Design review of a minibinder against a bacterial DUF523 domain-containing protein

Target sequence: MEKILISACLVGDKVRYDGRSNYTPLIKQLMEKYELIPFCPEVEGGLLVPRNPSEQKNHKVFDNKGKEVTAYFEKGAELAYNICLYLNIRIAILKERSPSCGVHQVYDGSFSGKLVNGMGVTAKYLKQKGVAVFNEEEILSLLNQ

Starting binder, 79 residues: DELEELRRYFRFLSKRFKGVFLIASENPDGTVTVIFIDFDSKEAYERRFSSLREAIDSARKVLRSGSEEVLDRVFGERQ

The predicted pose of the binder on its target:
């Protein structure tokens, strides 16, 4: 069965900055077609749960206290790709609007809830490395292939 | 949450043993697949456990041992 990477919070893992998850109801359908490999770039890159929320600004990542956390996000992105490489994963399903995983939109760095077009650190890196990236809203399209 | 507990043990293992990474996923039949990645050799090993409890117990055994040989035996390539 083909392996795919998926943001860990989408399968119910409580890895968000606030200790919550972002479970998607399509998980059972995905598991019928794919072996799901859950991964949280922020946690695996060294950030804690709970942690201050983070947003991207000017190609860097800052938490809401002004601490730069870019290196953690970059380490998480490298780990995500190495997992894809070693397991022959060609598809990643990533949590939209996340500073690590956003596929089409991310918050703008002002911590005001304002969205801009852009990619999370991991989503961008995986796409640049040739991994097909989809958000949770695009799962039905993937299942219809 | 047992899956969260297992992942915490995996993070401890990655800190104890440089160049290694472990991932777990639950299968529909209740078994658990654990993938062990060795970044130095650039190889991955896959092992199926009958339950989360068994995977947790195995991770604890490796961590308490502090032994790379035990790590390889429990999660690495089959003998």
């Amino acid at each position: 069965m083909e392996k795919i990477l998926i943001s860990a919070c989408l399968v119910g893992d409580k890895v968000r900055y606030d200790g919550r998850s972002n479970y998607t109801p399509l998980i059972k359908q995905l598991m019928e077609k794919y072996e799901l490999i859950p991964f949280c770039p922020e946690v695996e890159g060294g950030l804690l749960v709970p942690r201050n929320p983070s947003e991207q600004k000017n190609h860097k990542v800052f938490d809401n206290k002004g601490k730069e956390v870019t290196a953690y996000f970059e380490k998480g992105a490298e780990l995500a790709y190495n997992i894809c490489l070693y397991l022959n994963i060609r598809i990643a399903i990533l949590k939209e609007r996340s500073p690590s995983c956003g596929v089409h939109q991310v918050y703008d760095g002002s911590f005001s809830g304002k969205l801009v077009n852009g990619m999370g650190v991991t989503a961008k890196y995986l796409k640049q490395k040739g991994v097909a990236v989809f958000n949770e809203e695009e799962i039905l399209s993937l299942l219809n292939q | 949450d047992e899956l969260e507990e297992l992942r915490r043990y995996f993070r401890f293992l990655s800190k104890r043993f440089k160049g290694v990474f472990l991932i777990a996923s639950e299968n529909p039949d209740g078994t658990v697949t654990v993938i062990f990645i060795d970044f130095d050799s650039k190889e991955a090993y896959e092992r199926r456990f009958s339950s989360l409890r068994e995977a947790i117990d195995s991770a604890r055994k490796v961590l308490r041992s502090g032994s790379e040989e035990v790590l390889d035996r429990v999660f690495g390539e089959r003998q």

All structures and outcomes here were computed rather than measured, with the effect of each replacement inferred from a prediction of the complex.

The first trial, R16A, seemed in the prediction to bind about as strongly as the starting design, which remained the reference. Neither Arg16, in the binder's first helix, nor the alanine made steady contact with the target.

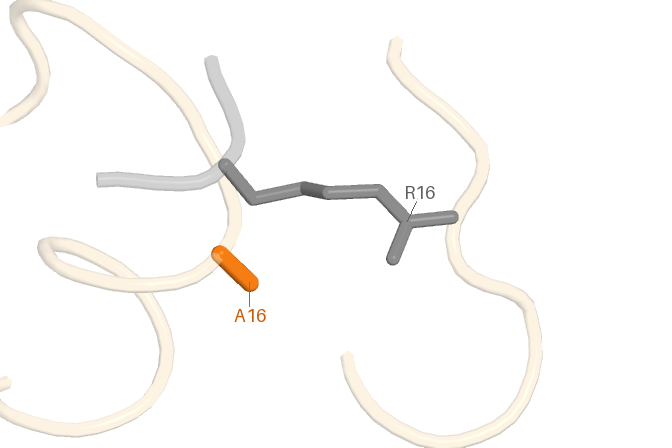
R16A, with no target residue near enough to draw; close-ups show the old side chain in gray, the new one in orange and target residues in blue. These views use one predicted model apiece and draw its polar contacts as dashes; only those that persist from model to model count as bonds in the text.

Relative to the reference, E4D gave an equivalent predicted binder and was not kept. Glu4, in the same helix, only grazed target Lys14. The shorter aspartate preserved the charge and gave up that marginal contact.

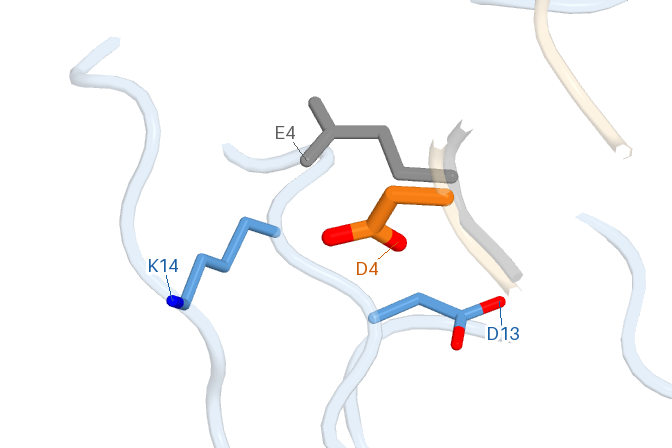
E4D with target Asp13 and Lys14.

With K42G, the modelled hold on the target was neither firmer nor looser. Lys42, in the binder's third strand, lay against target Tyr86, which glycine hardly reached. Binder Arg7 also lost its contact with target Pro38. Neither contact appeared essential, and the lysine stayed.

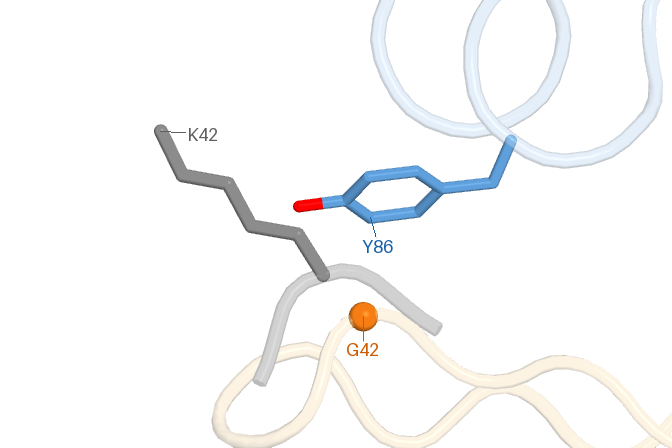
K42G with target Tyr86.

The F39M variant was predicted to bind about as strongly as the reference and was set aside. Binder Phe39 rested from a loop on target Leu79, Asn82 and Tyr86. Methionine kept Asn82 and Tyr86 but lost Leu79, and binder Arg7 again left target Pro38. A flexible hydrophobic side chain could apparently stand in for the ring.

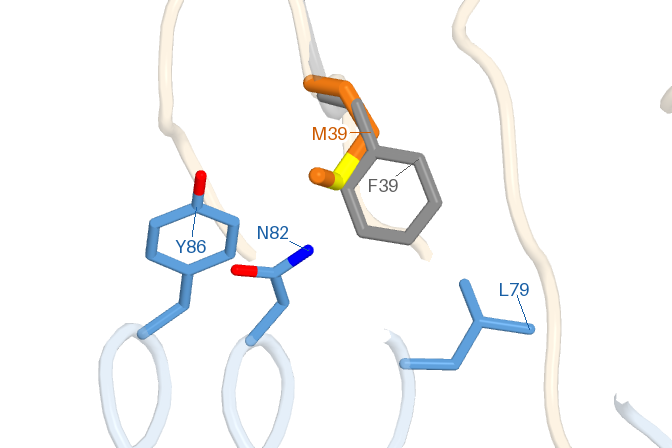
F39M with target Leu79, Asn82 and Tyr86.

I35L made a poorer predicted binder than the reference and was dropped. Ile35, in the binder's second strand, sat against target Lys3 and Leu87, whereas the leucine variant could not be placed reliably on the target. The two side chains share size and hydrophobicity but branch differently, which suggested that shape mattered here.

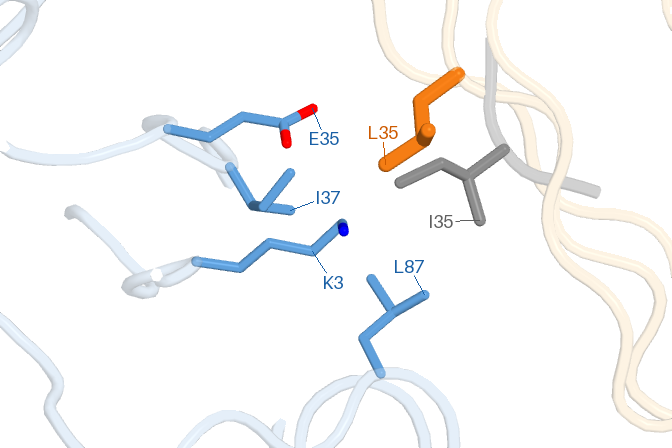
I35L with target Lys3, Glu35, Ile37 and Leu87.

Judged against the reference, L3F left the computed hold about the same and was not adopted. Leu3, in the binder's first helix, brushed target Asp13, and the larger phenylalanine did no more. The contact between binder Arg7 and target Pro38 disappeared here too.

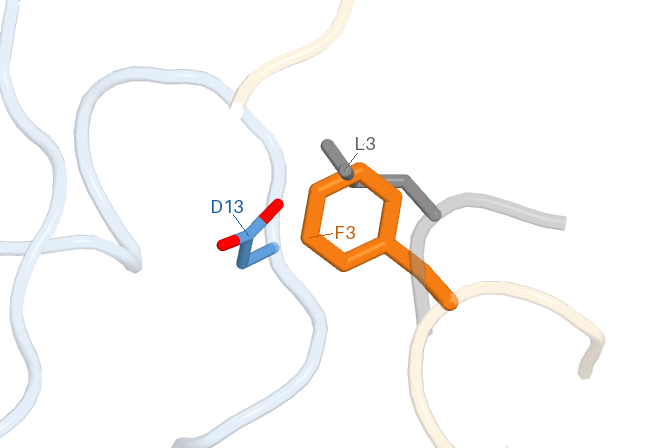
L3F with target Asp13.

The F39N variant seemed, in the model, to bind less strongly than the reference and was discarded. No dependable pose emerged. Since methionine had been tolerated, the likely explanation was that a short, polar asparagine could not cover the target surface around Leu79, Asn82 and Tyr86 as a large nonpolar residue did.

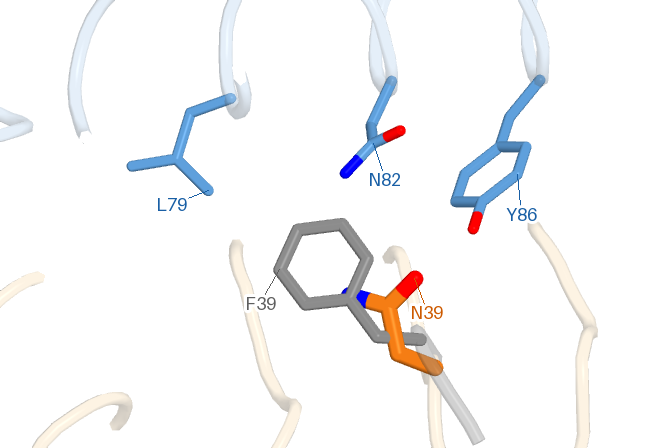
F39N laid onto the earlier design's pose, with target Leu79, Asn82 and Tyr86.

R7S/I35L gave a poorer predicted binder, and the reference stood. Serine removed the first-helix arginine that formed a salt bridge with target Asp13 and touched Pro38, and the variant's placement was uncertain. I35L had been unfavorable alone, so the trial could not establish what the salt bridge was worth.

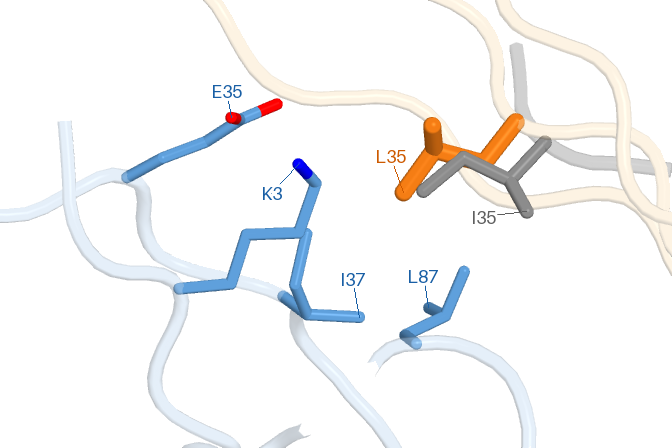
The I35L replacement with target Lys3, Glu35, Ile37 and Leu87.

With P28L, the predicted hold was firmer, and this variant became the reference. Pro28, in the loop after the binder's first strand, had touched target Met31 alone. Leucine kept that contact and reached target Lys28 and Glu32 as well. Its longer side chain probably buried more surface, since even charged residues offer nonpolar carbons along their stems.

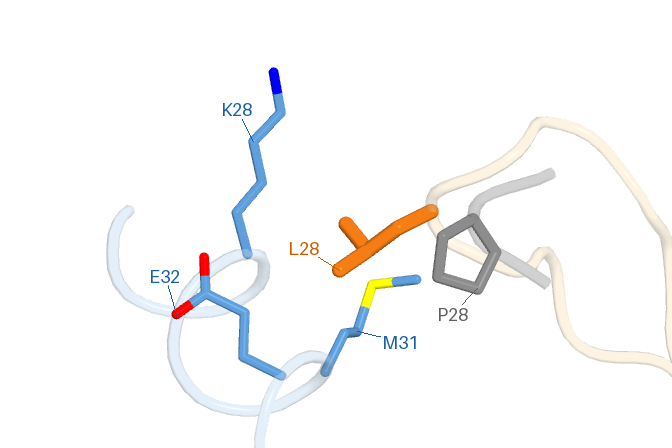
P28L with target Lys28, Met31 and Glu32.

The I23R/A24Y variant was predicted to bind about as strongly as the new reference and was not carried forward. In the binder's first strand, Ile23 had contacted target Ile37, Pro38 and Ile83. Arginine kept Ile37, hydrogen-bonded to the Pro38 backbone and formed a salt bridge with target Glu44, but lost Ile83. Tyr24 settled against Pro38, which alanine had only skimmed, and binder Ser25 gained contact with target Glu35. The gains may have been offset by lost hydrophobic packing and the cost of shielding a charge from water.

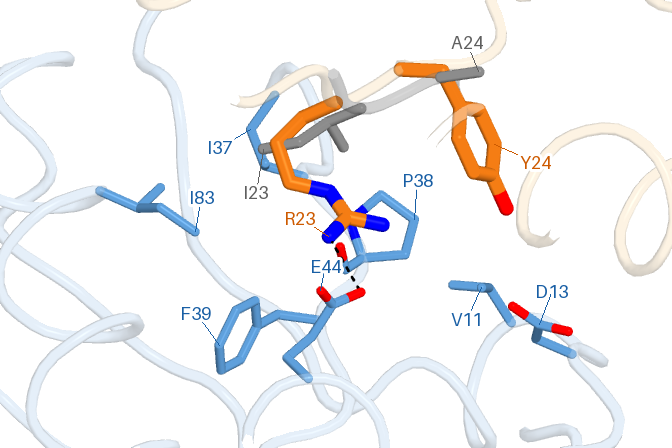
I23R/A24Y with target Val11, Asp13, Ile37, Pro38, Phe39, Glu44 and Ile83.

Relative to the reference, T33Y/I35W made a far poorer predicted binder and was dropped. Both positions lay in the binder's second strand, where Thr33 grazed target Glu35 and Ile35 now fitted against target Lys3, Ile37 and Leu87. The model found no convincing arrangement for the variant. Crowding by the aromatic rings was plausible, although neither was tested alone.

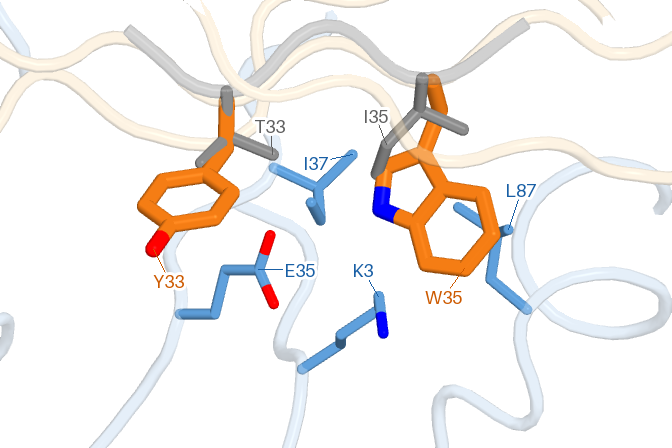
I35W/T33Y laid onto the earlier design's pose, with target Lys3, Glu35, Ile37 and Leu87.

K42G, tried again with Leu28 present, left the modelled hold neither firmer nor looser and was not kept. Glycine once more gave up most of the contact with target Tyr86, supporting the view that the lysine added little.

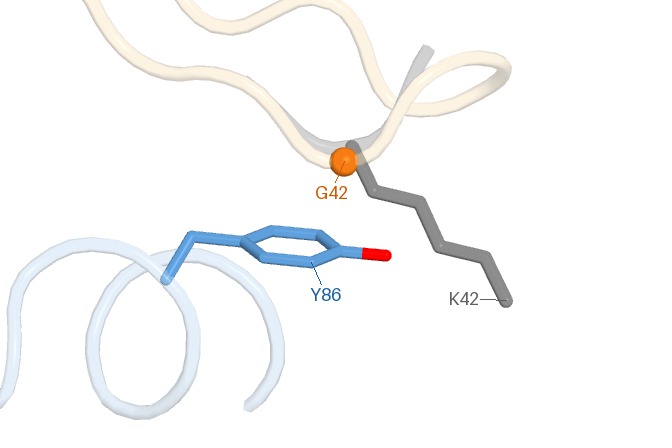
K42G with target Tyr86.

The V74T variant seemed to match the reference in predicted binding and was set aside. Neither valine nor threonine at this position in the binder's third helix engaged the target steadily. Elsewhere, binder Arg11 lost target Val43 and binder Leu28 lost target Glu32, without evident cost.

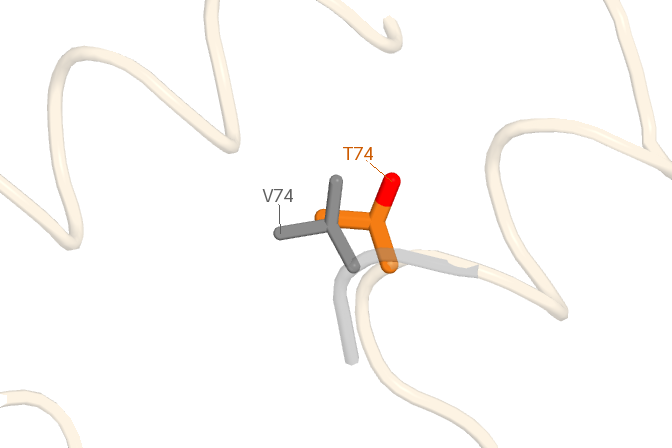
V74T, with no target residue near enough to draw.

N27D/I35V yielded a much poorer predicted binder than the reference and was discarded. Asn27, in the binder's first strand, had only a faint contact with target Met31. Aspartate added a negative charge there, while valine shortened the side chain that met target Lys3, Ile37 and Leu87. The variant had no reliable pose. Either replacement could have been responsible, though the result agreed with the earlier signs that position 35 needed isoleucine's particular shape.

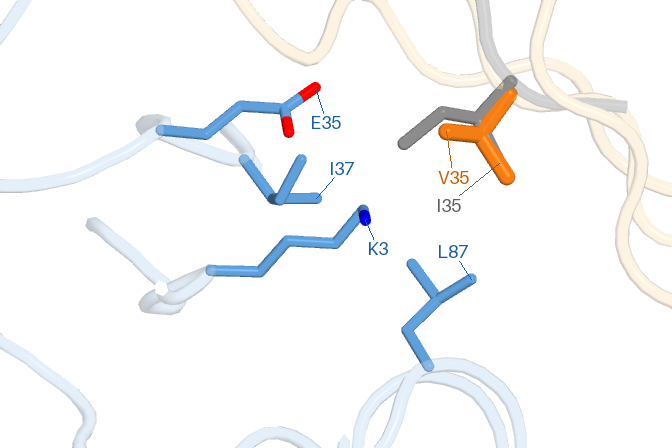
I35V laid onto the earlier design's pose, with target Lys3, Glu35, Ile37 and Leu87.

Judged against the reference, L28V loosened the computed hold, so leucine stayed. Valine touched target Met31 but lost Lys28 and Glu32, reproducing the contacts of the original proline. Reach, beyond hydrophobicity alone, appeared to be what this loop position needed.

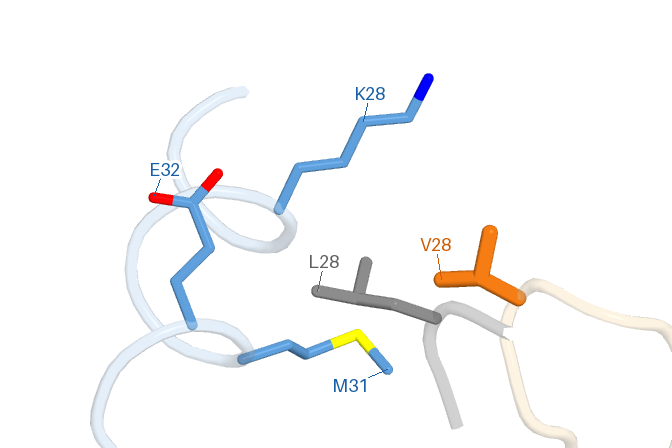
L28V with target Lys28, Met31 and Glu32.

The E46I variant was predicted to bind more strongly and became the reference. Glu46, in the binder's third strand, had formed a salt bridge with target Lys3 but also sat near the like charge of target Glu35. Isoleucine lay against target Lys3, Ile37 and Leu87, so relief of repulsion and added nonpolar contact probably outweighed the lost bridge. The binder also shifted on the target. Its Ile23 gained target Phe39 and Glu44, and its Ala44 gained target Tyr86, while its Arg11 lost target Val43 and its Phe21 lost target Phe39 and Ile83.

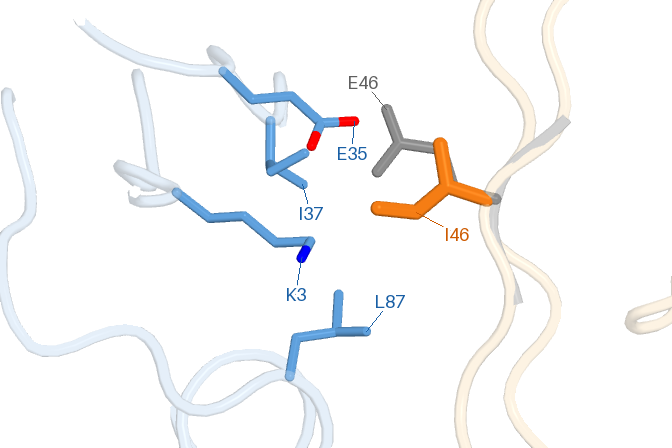
E46I with the old binder laid onto the new pose, showing target Lys3, Glu35, Ile37 and Leu87.

Relative to this reference, L22S/A44K made a far poorer predicted binder and was dropped. Leu22, in the binder's first strand, scarcely met target Glu44, whereas Ala44, in the third, nestled against target Tyr86 and Leu87. The variant could not be positioned with confidence. A long, charged lysine may not have fitted the alanine's space, or serine may have weakened the binder's own packing; the trial did not separate these possibilities.

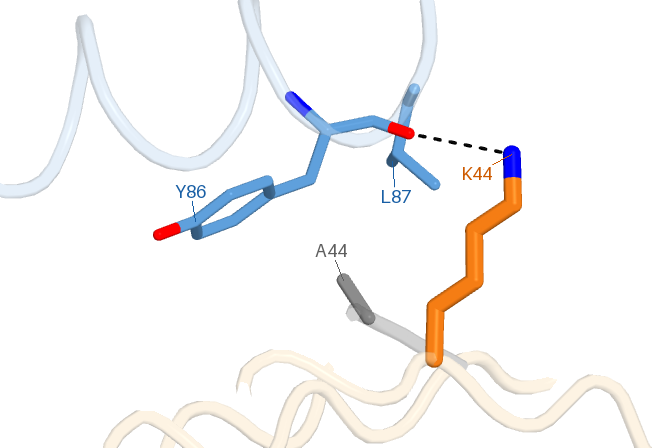
A44K with target Tyr86 and Leu87.

With A24L, the modelled hold was much looser, and the replacement was not kept. Ala24, in the first strand, grazed target Glu44, and leucine merely brushed Glu44 and Asp13. These contacts did not explain the loss. Nor was bulk a sufficient explanation, since tyrosine had been tolerated here, albeit alongside I23R and before the pose shifted.

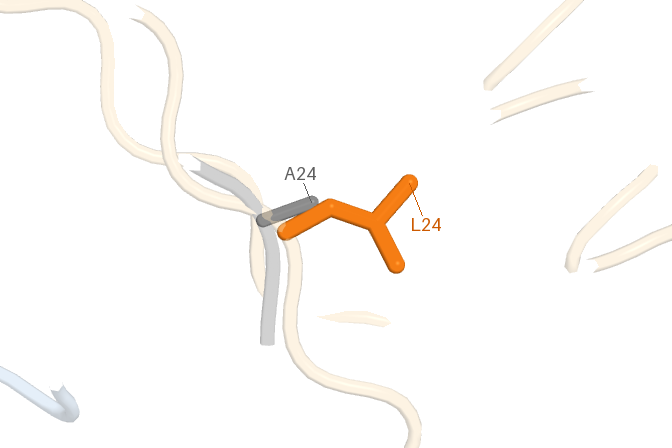
A24L, with no target residue near enough to draw.

The F21N/N27A variant seemed, in the prediction, to bind far more strongly than the reference and replaced it. Both positions lay in the binder's first strand. Phe21 had rested on target Glu44 and Leu79, while asparagine retained only a trace of contact with Leu79. Ala27 sat against target Val11, which Asn27 had only skimmed, along with Pro38. Binder Glu26 gained backbone hydrogen bonding with target Asp13, binder Ile35 gained target Ile83, and binder Ile46 lost target Lys3. Smaller side chains may have let the strand settle against the target loop bearing Asp13, but neither replacement could be credited alone.

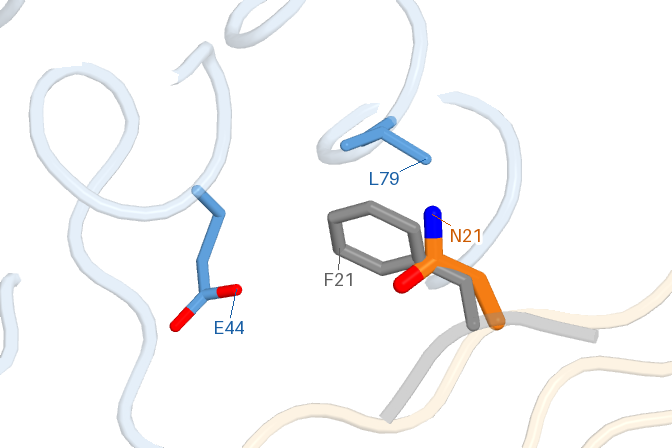
F21N with target Glu44 and Leu79.

The best design overall therefore carried F21N/N27A/P28L/E46I. It had a confidently modelled interface and far stronger predicted binding than the start.

Final sequence: DELEELRRYFRFLSKRFKGVNLIASEALDGTVTVIFIDFDSKEAYIRRFSSLREAIDSARKVLRSGSEEVLDRVFGERQ

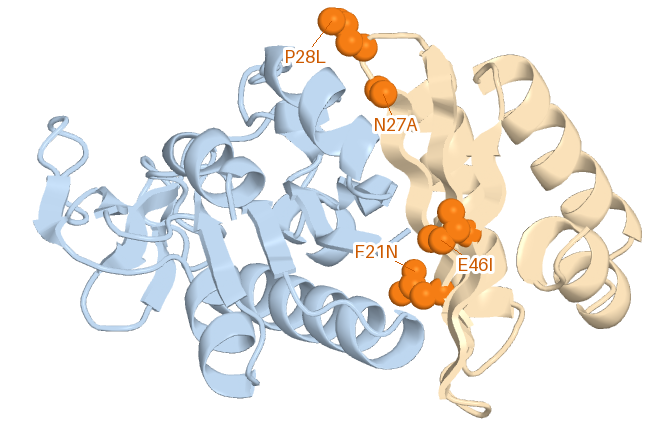
The whole final complex, with the target in pale blue, the binder in pale orange and side chains that differ from the start as orange spheres.

Taken together, the predictions favored nonpolar coverage of the target patch formed by Ile37, Ile83, Tyr86 and Leu87. Binder Ile35, Ile37, Ala44 and Ile46 supplied it, with Phe39 alongside on target Asn82 and Tyr86. Position 35 was best left as isoleucine, position 46 favored isoleucine over glutamate, and position 39 accepted a large hydrophobic residue, either phenylalanine or methionine.

The predictions also favored a close approach to the target's Val11 and Asp13, obtained with Asn21 and Ala27 together. Binder Glu26 and Leu28 made backbone hydrogen bonds to Asp13 and Val11, respectively. Leucine was preferred at 28, although its side chain ended up on target Tyr23, away from the Met31 site where its advantage first appeared. Binder Ile23 lay on target Phe39 and Glu44, Ser25 hydrogen-bonded to the target Pro38 backbone, and Arg7 and Arg48 formed salt bridges with target Asp13 and Glu35, though the value of those bridges was never isolated.

The modelled outcomes argued against a short polar residue at binder position 39, valine at 28, leucine at 24 or 35, and an acidic side chain at 46 beside target Glu35. The pairs T33Y/I35W, N27D/I35V and L22S/A44K were strongly disfavored, while the replacements tried at 3, 4, 16, 42 and 74 made little predicted difference.